# A Nanobody Against a LytTR Family Transcriptional Regulator

The target is a LytTR family transcriptional regulator from *Periweissella*, possibly a single domain of it.

Target sequence: MKITIEIDPSIPDLEVVLRTPQFNEQVSELQNILQAFDANQVPELIAPITYIKDDTEYYFNNAEVLFFETDDRDVYAHTINDAYIVKQRLYELEQRLMPGFMRISKSALLNVHAVYGLTRTVTGATVGFQNSPKVAFVSRRYFKDLKERLEEERNL

Starting binder, a nanobody (VHH), numbered sequentially along the chain: QVQLQESGGGTVQPGGSLKLSCSAAPETFSRLFTMGWFRQAPGQEREFVAGIRKSGRTTYYADSVKGRFTISRDNAMNAVYLQMNSVKAEDTAVYYCAAALSLVLTLSPENVAYWGQGTQVTVSS

Predicted structure:
């Protein structure tokens, strides 16, 4: 399969063209994958995440984020020592950053690769991170899926 | 080192009012998320009083102070306040400012990253 990228600043959105000598099962599978991708995705998947603090825009790697959480209308990205506002809604971040980030409550999205410890509580669990006093809260609804995911990470 | 500085403690008559303040250096305060107040009477454990999230819009209170105390936050002044109204004898305690580094659901001793040194409030006639 040959993949060609053409950069055209005049188009508003990503275009994908499948050129094939015949319609077959491979083409049908690619079409289905692309349609599923487009149905759940908007142009924001292409745009970089900008991290904002004190009117300064930062462009660090998303892997430096320990977790995202919401406070009313604001979405915060937490790093080891700091926090930044992002423009995306939690739902958009979830879709974009899967599978490395995972929802852990209605208000929080966790970097599963940053988890150092998991402590069971009455209301669910807490996640601890190496070299940070920060804690993320996991609701009961999300605990089973998180624990299964963390066990998968250890078995690699 | 993080230094949370409480002020405004003192003696007040039953039914009276008192305003506590908690502040920190600007660079320190900007990193604090959920903040609030605990209190400790002699021979008792520290108990939660009130909490406020970073935006200043989300507040929560212990049942014993609900409707009488108001927590507020001024991020431009790097301060959190506790307005204590209709005070009662059982409000007599050392009041501690507390801060967390995330948007915790409620403050507890386990999720507090920084404590103030405390300010005495005494309710007496």
């Amino acid at each position: 399969m040959k993949i060609t990228i053409e950069i055209d600043p005049s188009i508003p959105d990503l275009e994908v063209v499948l050129r094939t000598p015949q319609f077959n099962e491979q083409v049908s599978e690619l079409q289905n994958i692309l349609q599923a991708f487009d149905a759940n995705q908007v142009p924001e998947l292409i745009a970089p995440i900008t991290y904002i603090k004190d009117d300064t825009e930062y462009y660090f790697n998303n892997a430096e984020v320990l977790f995202f959480e919401t406070d009313d209308r604001d979405v915060y990205a937490h790093t080891i020592n700091d926090a930044y506002i992002v423009k995306q809604r939690l739902y958009e971040l979830e879709q974009r950053l899967m599978p490395g980030f995972m929802r852990i409550s209605k208000s929080a999205l966790l970097n599963v690769h940053a988890v150092y410890g998991l402590t069971r509580t009455v209301t669910g669990a807490t996640v601890g991170f190496q070299n940070s006093p920060k804690v993320a809260f996991v609701s009961r609804r999300y605990f089973k899926d998180l624990k299964e995911r963390l066990e998968e990470e250890r078995n690699l | 080192q993080v230094q949370l500085q409480e002020s405004g403690g003192g003696t007040v008559q039953p039914g009276g009012s008192l305003k506590l303040s908690c502040s920190a250096a600007p660079e320190t305060f900007s990193r604090l998320f959920t903040m609030g107040w605990f209190r400790q009477a002699p021979g008792q454990e520290r108990e939660f009083v009130a909490g406020i999230r970073k935006s200043g819009r989300t507040t929560y209170y212990a049942d014993s102070v609900k409707g009488r105390f108001t927590i507020s936050r001024d991020n431009a002044m790097n301060a959190v306040y506790l307005q204590m109204n209709s005070v009662k004898a059982e409000d007599t305690a050392v009041y501690y400012c507390a801060a967390a580094l995330s948007l915790v659901l409620t403050l507890s001793p386990e999720n507090v990253a920084y404590w103030g040194q405390g300010t005495q409030v005494t309710v007496s006639s």

All structures and all effects on binding described here were computed from models of the interface; none was measured by experiment.

## 1. V104P

Position 104 lies in CDR3, the third binding loop. In the starting binder, Val104 rests against the target's Phe137. The mutation replaces this branched aliphatic residue with the rigid ring of proline.

Carrying V104P, the binder is predicted to form a much stronger interaction with the target than the starting design does, and it becomes the incumbent.

Pro104 keeps the contact with Phe137. Elsewhere, the backbone of the binder's Lys54 gains a hydrogen bond to Asp71, while Arg31 loses its bond to the backbone of Asn81. Since the direct contact is unchanged, the likeliest benefit is a stiffer loop that holds its shape for binding, though the contacts alone cannot confirm this.

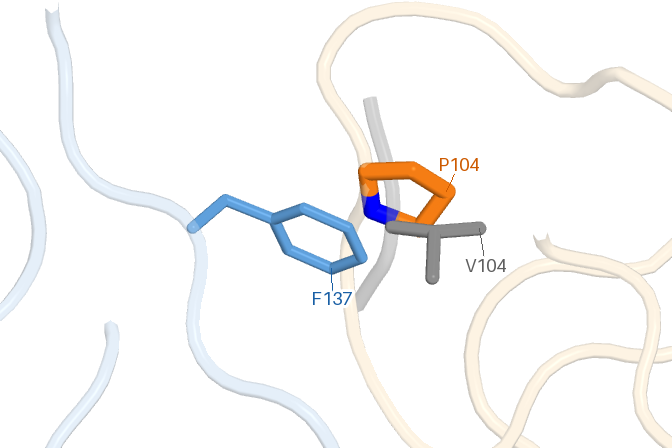
V104P beside the target's Phe137, with the old side chain in gray, the new one in orange and the target in blue. Here and below, any dashes link polar atoms that lie close in one sampled model; some don't hold up in repeat predictions, and the text doesn't count them.

## 2. L103G and L105P

Two CDR3 residues flanking Pro104 change together. Leu103 lies against the target's Glu69 and Asp71, and its backbone hydrogen-bonds to Glu69. Leu105 has no steady contact with the target.

The verdict for this variant is an improved binder, by prediction, and both mutations are carried forward.

Gly103 keeps the backbone hydrogen bond to Glu69 but gives up the side-chain contacts. Pro105 still touches nothing steadily. Meanwhile the binder's Phe33 reaches Asp71, and Arg53 forms a salt bridge with Glu69. One plausible reading is that removing a greasy side chain from beside two acidic residues costs little and leaves room for better-suited neighbors. The two mutations are not separated, so neither can claim the gain.

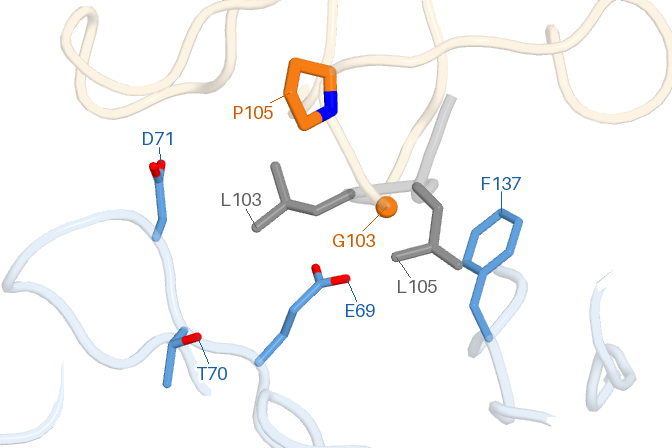
L103G and L105P, shown with the target's Glu69, Thr70, Asp71 and Phe137.

## 3. L101Q

Leu101, also in CDR3, sits against the target's Pro133 and Lys134. The mutation swaps its aliphatic side chain for a polar amide of similar length.

If L101Q is introduced, the expected verdict for binding is impairment, and the incumbent stays as it was.

Gln101 still touches both Pro133 and Lys134, so the loss is one of quality rather than of contact. Proline offers a nonpolar surface, and a polar amide probably gains less from covering it than leucine does.

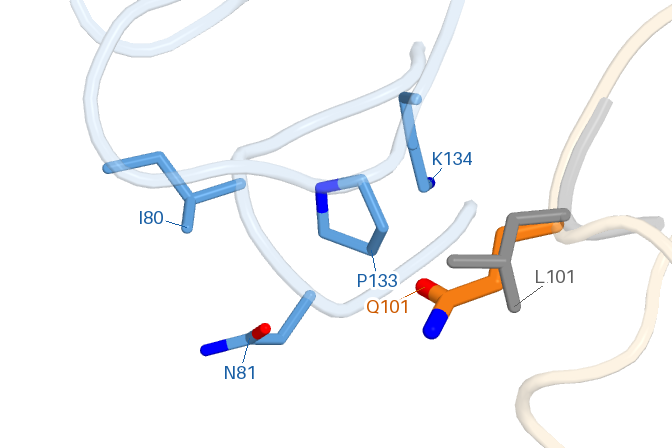
L101Q, shown with the target's Ile80, Asn81, Pro133 and Lys134.

## 4. T28I

Thr28 belongs to CDR1, the first binding loop, but has no steady contact with the target. The mutation exchanges its small, partly polar side chain for a larger, fully nonpolar one.

Computationally, the binder carrying T28I binds comparably to the incumbent, which is retained.

Ile28 makes no steady contact either. A residue that does not meet the target before or after the change has little direct means of altering the interface, which fits the flat result.

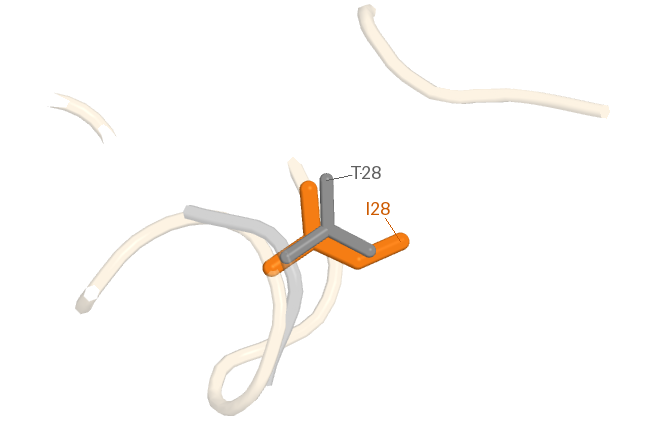
T28I, at a position with no target residue close enough to be drawn.

## 5. R57H

Arg57 is in CDR2, the second binding loop. It lies against the target's Asp72 and forms salt bridges with both Asp72 and Asp74. Histidine is shorter and at most weakly charged at neutral pH.

If we introduce R57H, what the model leads us to expect is looser binding, and the incumbent is unchanged.

His57 still touches Asp72, but both salt bridges are gone. Losing a full positive charge in front of two acidic residues is the probable cause.

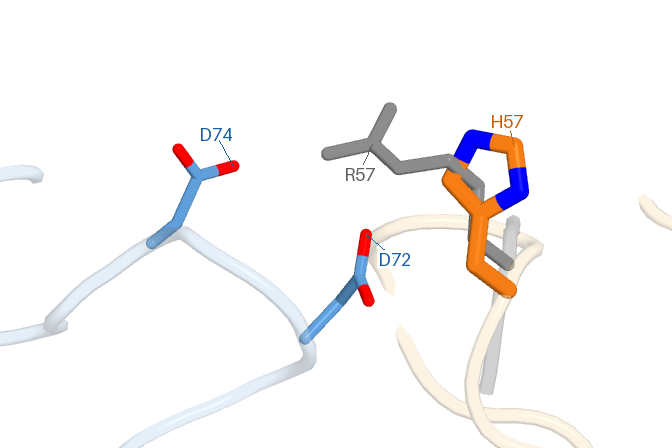
R57H, shown with the target's Asp72 and Asp74.

## 6. T58Q

Next door in CDR2, Thr58 hydrogen-bonds to the target's Asp71 and to the backbone of Asp72. Glutamine is longer but also polar and uncharged.

Within the binder, the T58Q change is predicted not to alter affinity for the target appreciably, and the incumbent stands.

Gln58 loses both hydrogen bonds and lies against Asp72 instead. The new contact may roughly repay the lost bonds, which would suggest that this position tolerates some variation among polar residues.

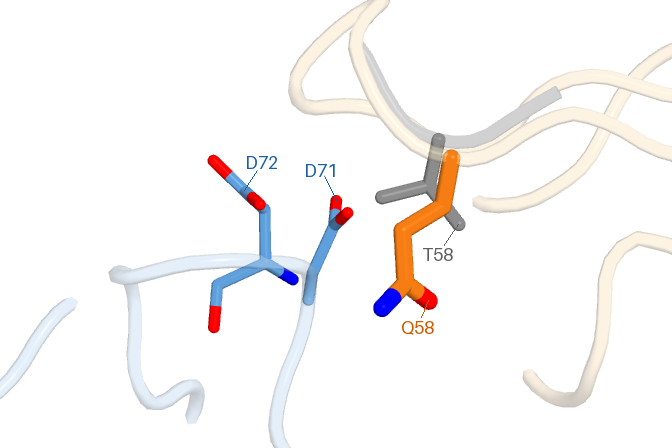
T58Q, shown with the target's Asp71 and Asp72.

## 7. R31Y and S55T

This variant changes two loops at once. In CDR1, Arg31 makes only a marginal contact with the target's Asn81. In CDR2, Ser55 hydrogen-bonds to Asp71 through its backbone and also through its side chain.

Carrying R31Y and S55T, the binder is predicted to form a far weaker interaction with the target than the incumbent does, and neither mutation is kept.

The contacts do not explain this. Tyr31 now covers Asn81 and Asp82, while Thr55 retains the hydrogen bonds to Asp71 and adds contact with Asp71 and Tyr76. The interface looks fuller, yet the prediction is much poorer, and the pair leaves open which mutation is responsible.

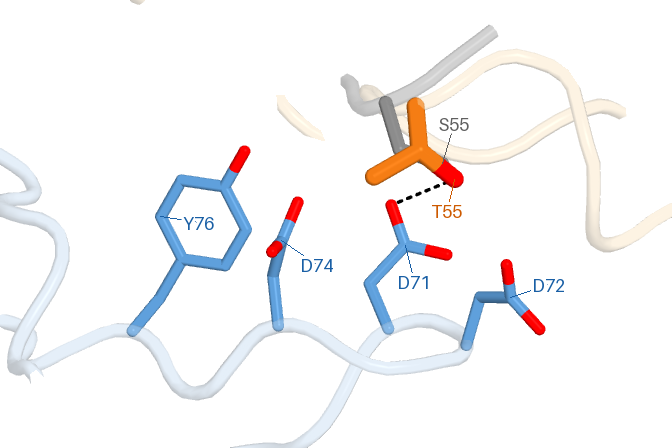
S55T, shown with the target's Asp71, Asp72, Asp74 and Tyr76.

## 8. R57D

Position 57 changes again, still from the arginine that pairs with the target's Asp72 and Asp74. Aspartate reverses the charge.

The verdict for the R57D variant is an impaired binder, by prediction, and Arg57 remains in the incumbent.

Asp57 stays against Asp72, but now sets one negative charge close to another, and both salt bridges disappear. Repulsion between like charges is the straightforward inference.

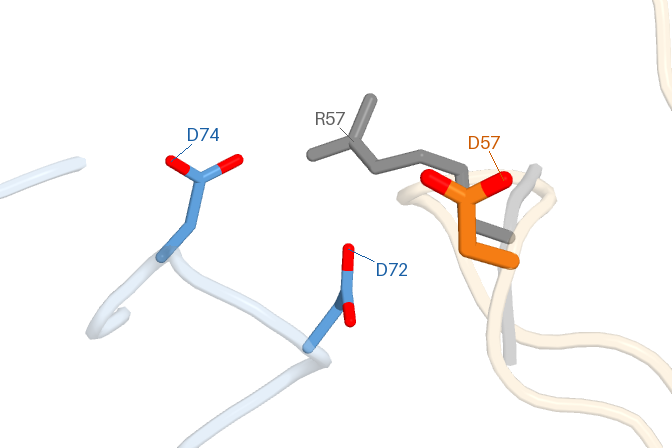
R57D, shown with the target's Asp72 and Asp74.

## 9. F33Y and L101F

Phe33 in CDR1 lies against the target's Asp71, Tyr76 and His78, while Leu101 in CDR3 covers Pro133 and Lys134. The first mutation adds a hydroxyl group to an aromatic ring; the second replaces an aliphatic side chain with an aromatic one.

If F33Y and L101F are introduced together, the expected verdict for binding is no real change, and the incumbent is kept.

Tyr33 preserves the old contacts and gains a hydrogen bond to Asp71, and Phe101 still meets Pro133 and Lys134. Against this, the backbone of Gly103 loses its bond to Glu69, Arg53 leaves Glu69, and Ser102 moves from Phe67 to Lys134. Gains and losses may cancel, but the pair does not show what each mutation does alone.

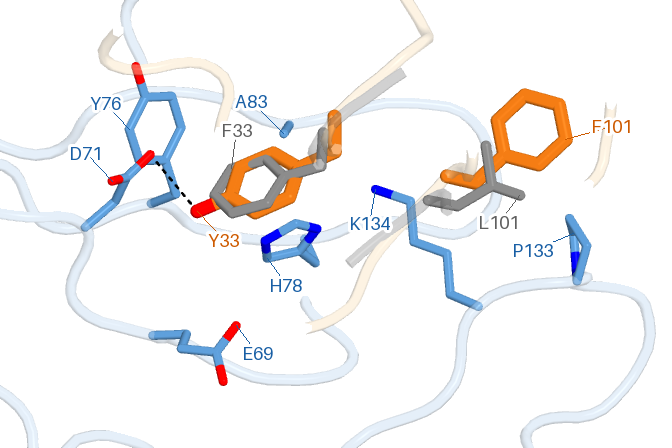
F33Y and L101F, shown with the target's Glu69, Asp71, Tyr76, His78, Ala83, Pro133 and Lys134.

## 10. R57H and S102T

R57H returns, now paired with a change in CDR3. Arg57 still holds its salt bridges to Asp72 and Asp74. Ser102 touches the target's Phe67, and its side chain hydrogen-bonds to the backbone of Val135. Threonine keeps the hydroxyl and adds a methyl group.

Computationally, the binder carrying both mutations binds favorably compared with the incumbent, and the pair is carried forward.

His57 keeps only its contact with Asp72. Thr102 retains the bond to Val135 and the contact with Phe67, and also reaches His78 and Lys134. Because R57H alone was predicted to weaken binding, the gain probably depends on S102T, whose extra methyl group suits this partly nonpolar site. S102T was not tried alone, however, so a joint effect remains possible.

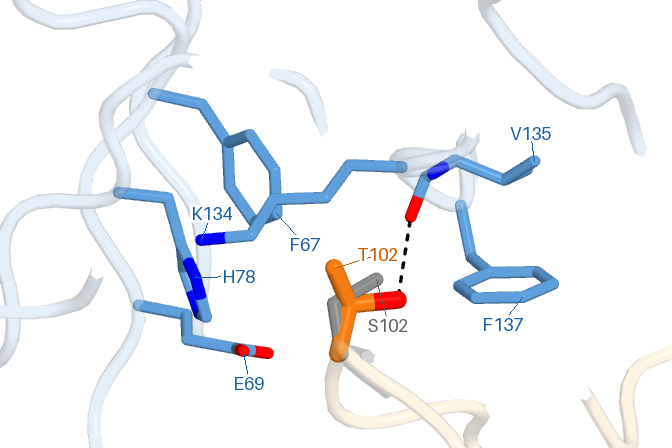
S102T, shown with the target's Phe67, Glu69, His78, Lys134, Val135 and Phe137.

## 11. L101F

Here L101F appears without F33Y, in a binder that now carries His57 and Thr102. Leu101 covers the target's Pro133 and Lys134, as before.

If we introduce L101F, what the model leads us to expect is much looser binding, and Leu101 stays.

Phe101 keeps Pro133 but loses Lys134, and neighboring Thr102 loses His78. The bulkier ring probably fits less well beside Thr102. In the earlier double mutant, Phe101 kept both of its contacts, so its cost seems to depend on its surroundings.

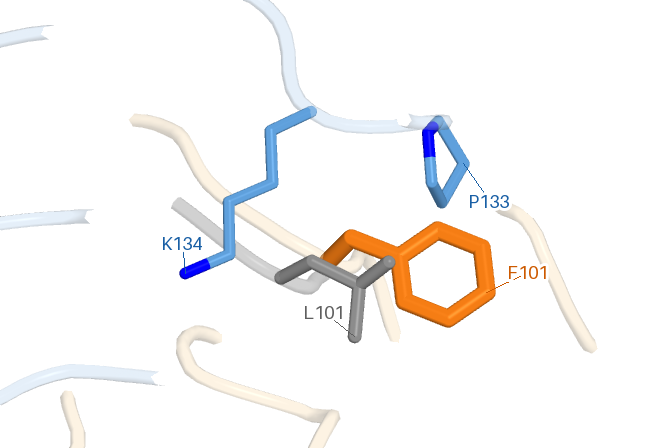
L101F, shown with the target's Pro133 and Lys134.

## 12. L101Y

The same leucine, with the same two contacts, is now replaced by tyrosine, which is both aromatic and polar at its tip.

Within the binder, the L101Y change is predicted to decrease affinity for the target sharply, and the incumbent is unchanged.

Tyr101 also keeps Pro133 and loses Lys134. Farther away, Phe33 leaves Glu69 and Asp71 for Ala83, and the backbone bond from Gly103 to Glu69 is lost. As with phenylalanine, size is the likely difficulty.

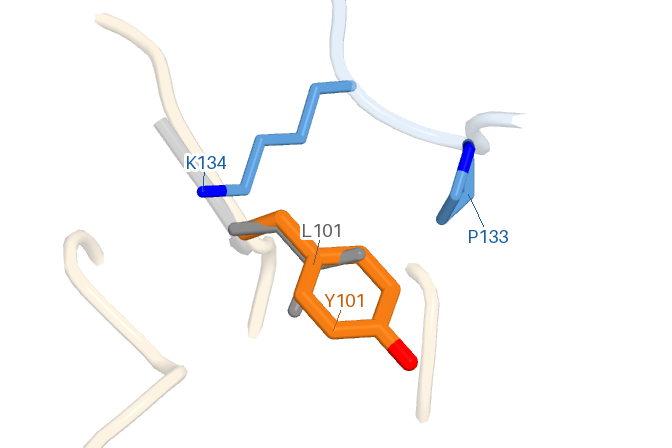
L101Y, shown with the target's Pro133 and Lys134.

## 13. R53H and S55K

Both mutations fall in CDR2. Arg53 lies against the target's Asp71, and its side chain hydrogen-bonds to the backbone of Thr70. Ser55 touches Asp71 and bonds to it through backbone and side chain.

Carrying R53H and S55K, the binder is predicted to form a far weaker interaction with the target than the incumbent does, and both are dropped.

Lys55 gains salt bridges with Asp72 and Asp74, and His53 bonds to Asp71. Yet the backbone bonds from positions 54 and 55 to Asp71 vanish, as does the contact between Lys54 and Tyr76. The new charge pairs probably do not repay a disturbed loop, though the two mutations remain unseparated.

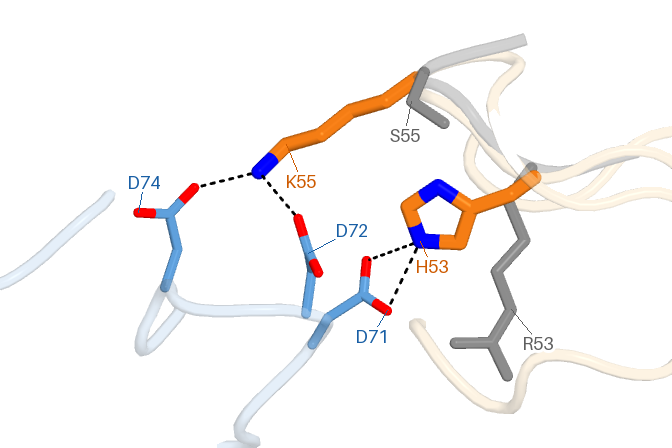
S55K and R53H, with the old binder laid onto the new pose, shown with the target's Asp71, Asp72 and Asp74.

## 14. S55Y and T102L

Ser55 again starts from its bonds to Asp71. Thr102 touches the target's Phe67, His78 and Lys134 and bonds to the backbone of Val135. Tyrosine is far larger than serine, and leucine lacks threonine's hydroxyl.

The verdict for this variant is a severely impaired binder, by prediction, and the incumbent remains.

The model does not settle on a reliable placement for this binder, so there are no new contacts to interpret. Added bulk at 55 and the lost hydroxyl at 102 are both possible causes, and nothing here separates them.

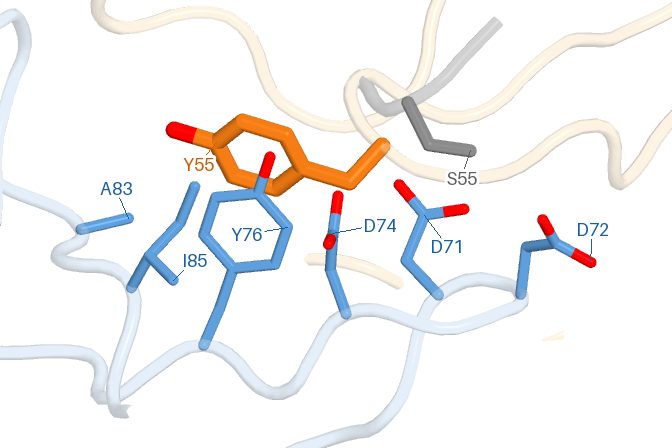
S55Y, with the variant laid onto the earlier design's pose, shown with the target's Asp71, Asp72, Asp74, Tyr76, Ala83 and Ile85.

## 15. F33H

Phe33 in CDR1 touches the target's Glu69, Asp71, Tyr76 and His78. Histidine keeps an aromatic ring, but a smaller and more polar one.

If F33H is introduced, the expected verdict for binding is severe impairment, and Phe33 is retained.

His33 touches only Asp71 and Tyr76. Thr58 also loses its hydrogen bonds to Asp71 and Asp72, while His57 gains one to Asp72. The smaller, more polar ring probably covers this aromatic patch less well.

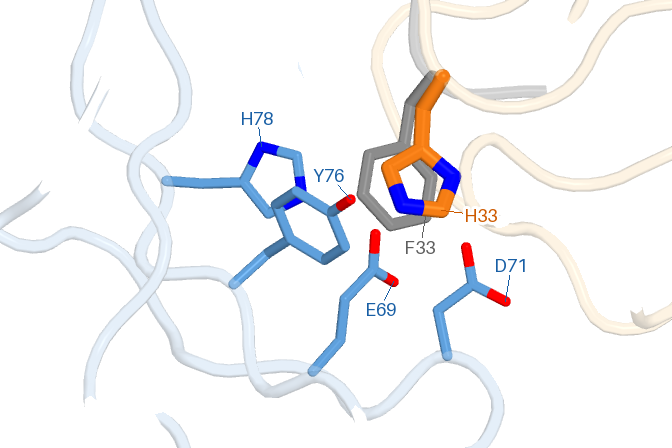
F33H, shown with the target's Glu69, Asp71, Tyr76 and His78.

## The final design

The overall best is the variant from section 10, carrying R57H, S102T, L103G, V104P and L105P. It is predicted to bind far better than the starting design.

Final binder sequence: QVQLQESGGGTVQPGGSLKLSCSAAPETFSRLFTMGWFRQAPGQEREFVAGIRKSGHTTYYADSVKGRFTISRDNAMNAVYLQMNSVKAEDTAVYYCAAALTGPPTLSPENVAYWGQGTQVTVSS

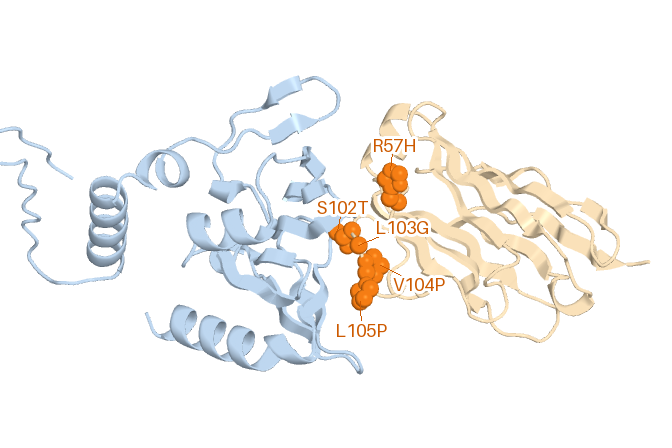
The whole final complex, with the target in pale blue, the binder in pale orange and the side chains that differ from the start as orange spheres.

## What this target wants from a binder

The predictions favor a large, nonpolar aromatic residue at position 33, facing Tyr76 and His78. Histidine is a poor substitute; tyrosine looked neutral, but only alongside L101F. At 101, they favor leucine against Pro133 and Lys134: glutamine weakened predicted binding, and the larger aromatic residues cost more when tried alone.

In CDR3, proline at 104 against Phe137 is the clearest single gain. Glycine at 103 and proline at 105 helped as a pair. Threonine at 102, small and able to hydrogen-bond, was favored together with His57, while leucine there failed in company with S55Y.

CDR2 faces the acidic stretch from Asp71 to Asp74. Small serine at 55 appears worth keeping, since every variant that replaced it fared far worse, though always with a second mutation present. At 57, an acidic residue should be avoided. Arginine outperformed histidine when that was the only change, yet histidine belongs to the best combination. Position 58 accepts threonine or glutamine about equally.

More contacts, or more salt bridges, did not reliably mean stronger predicted binding. What the predictions favor is a well-shaped CDR3, a nonpolar anchor at each of positions 33 and 101, and a CDR2 whose backbone stays bonded to Asp71.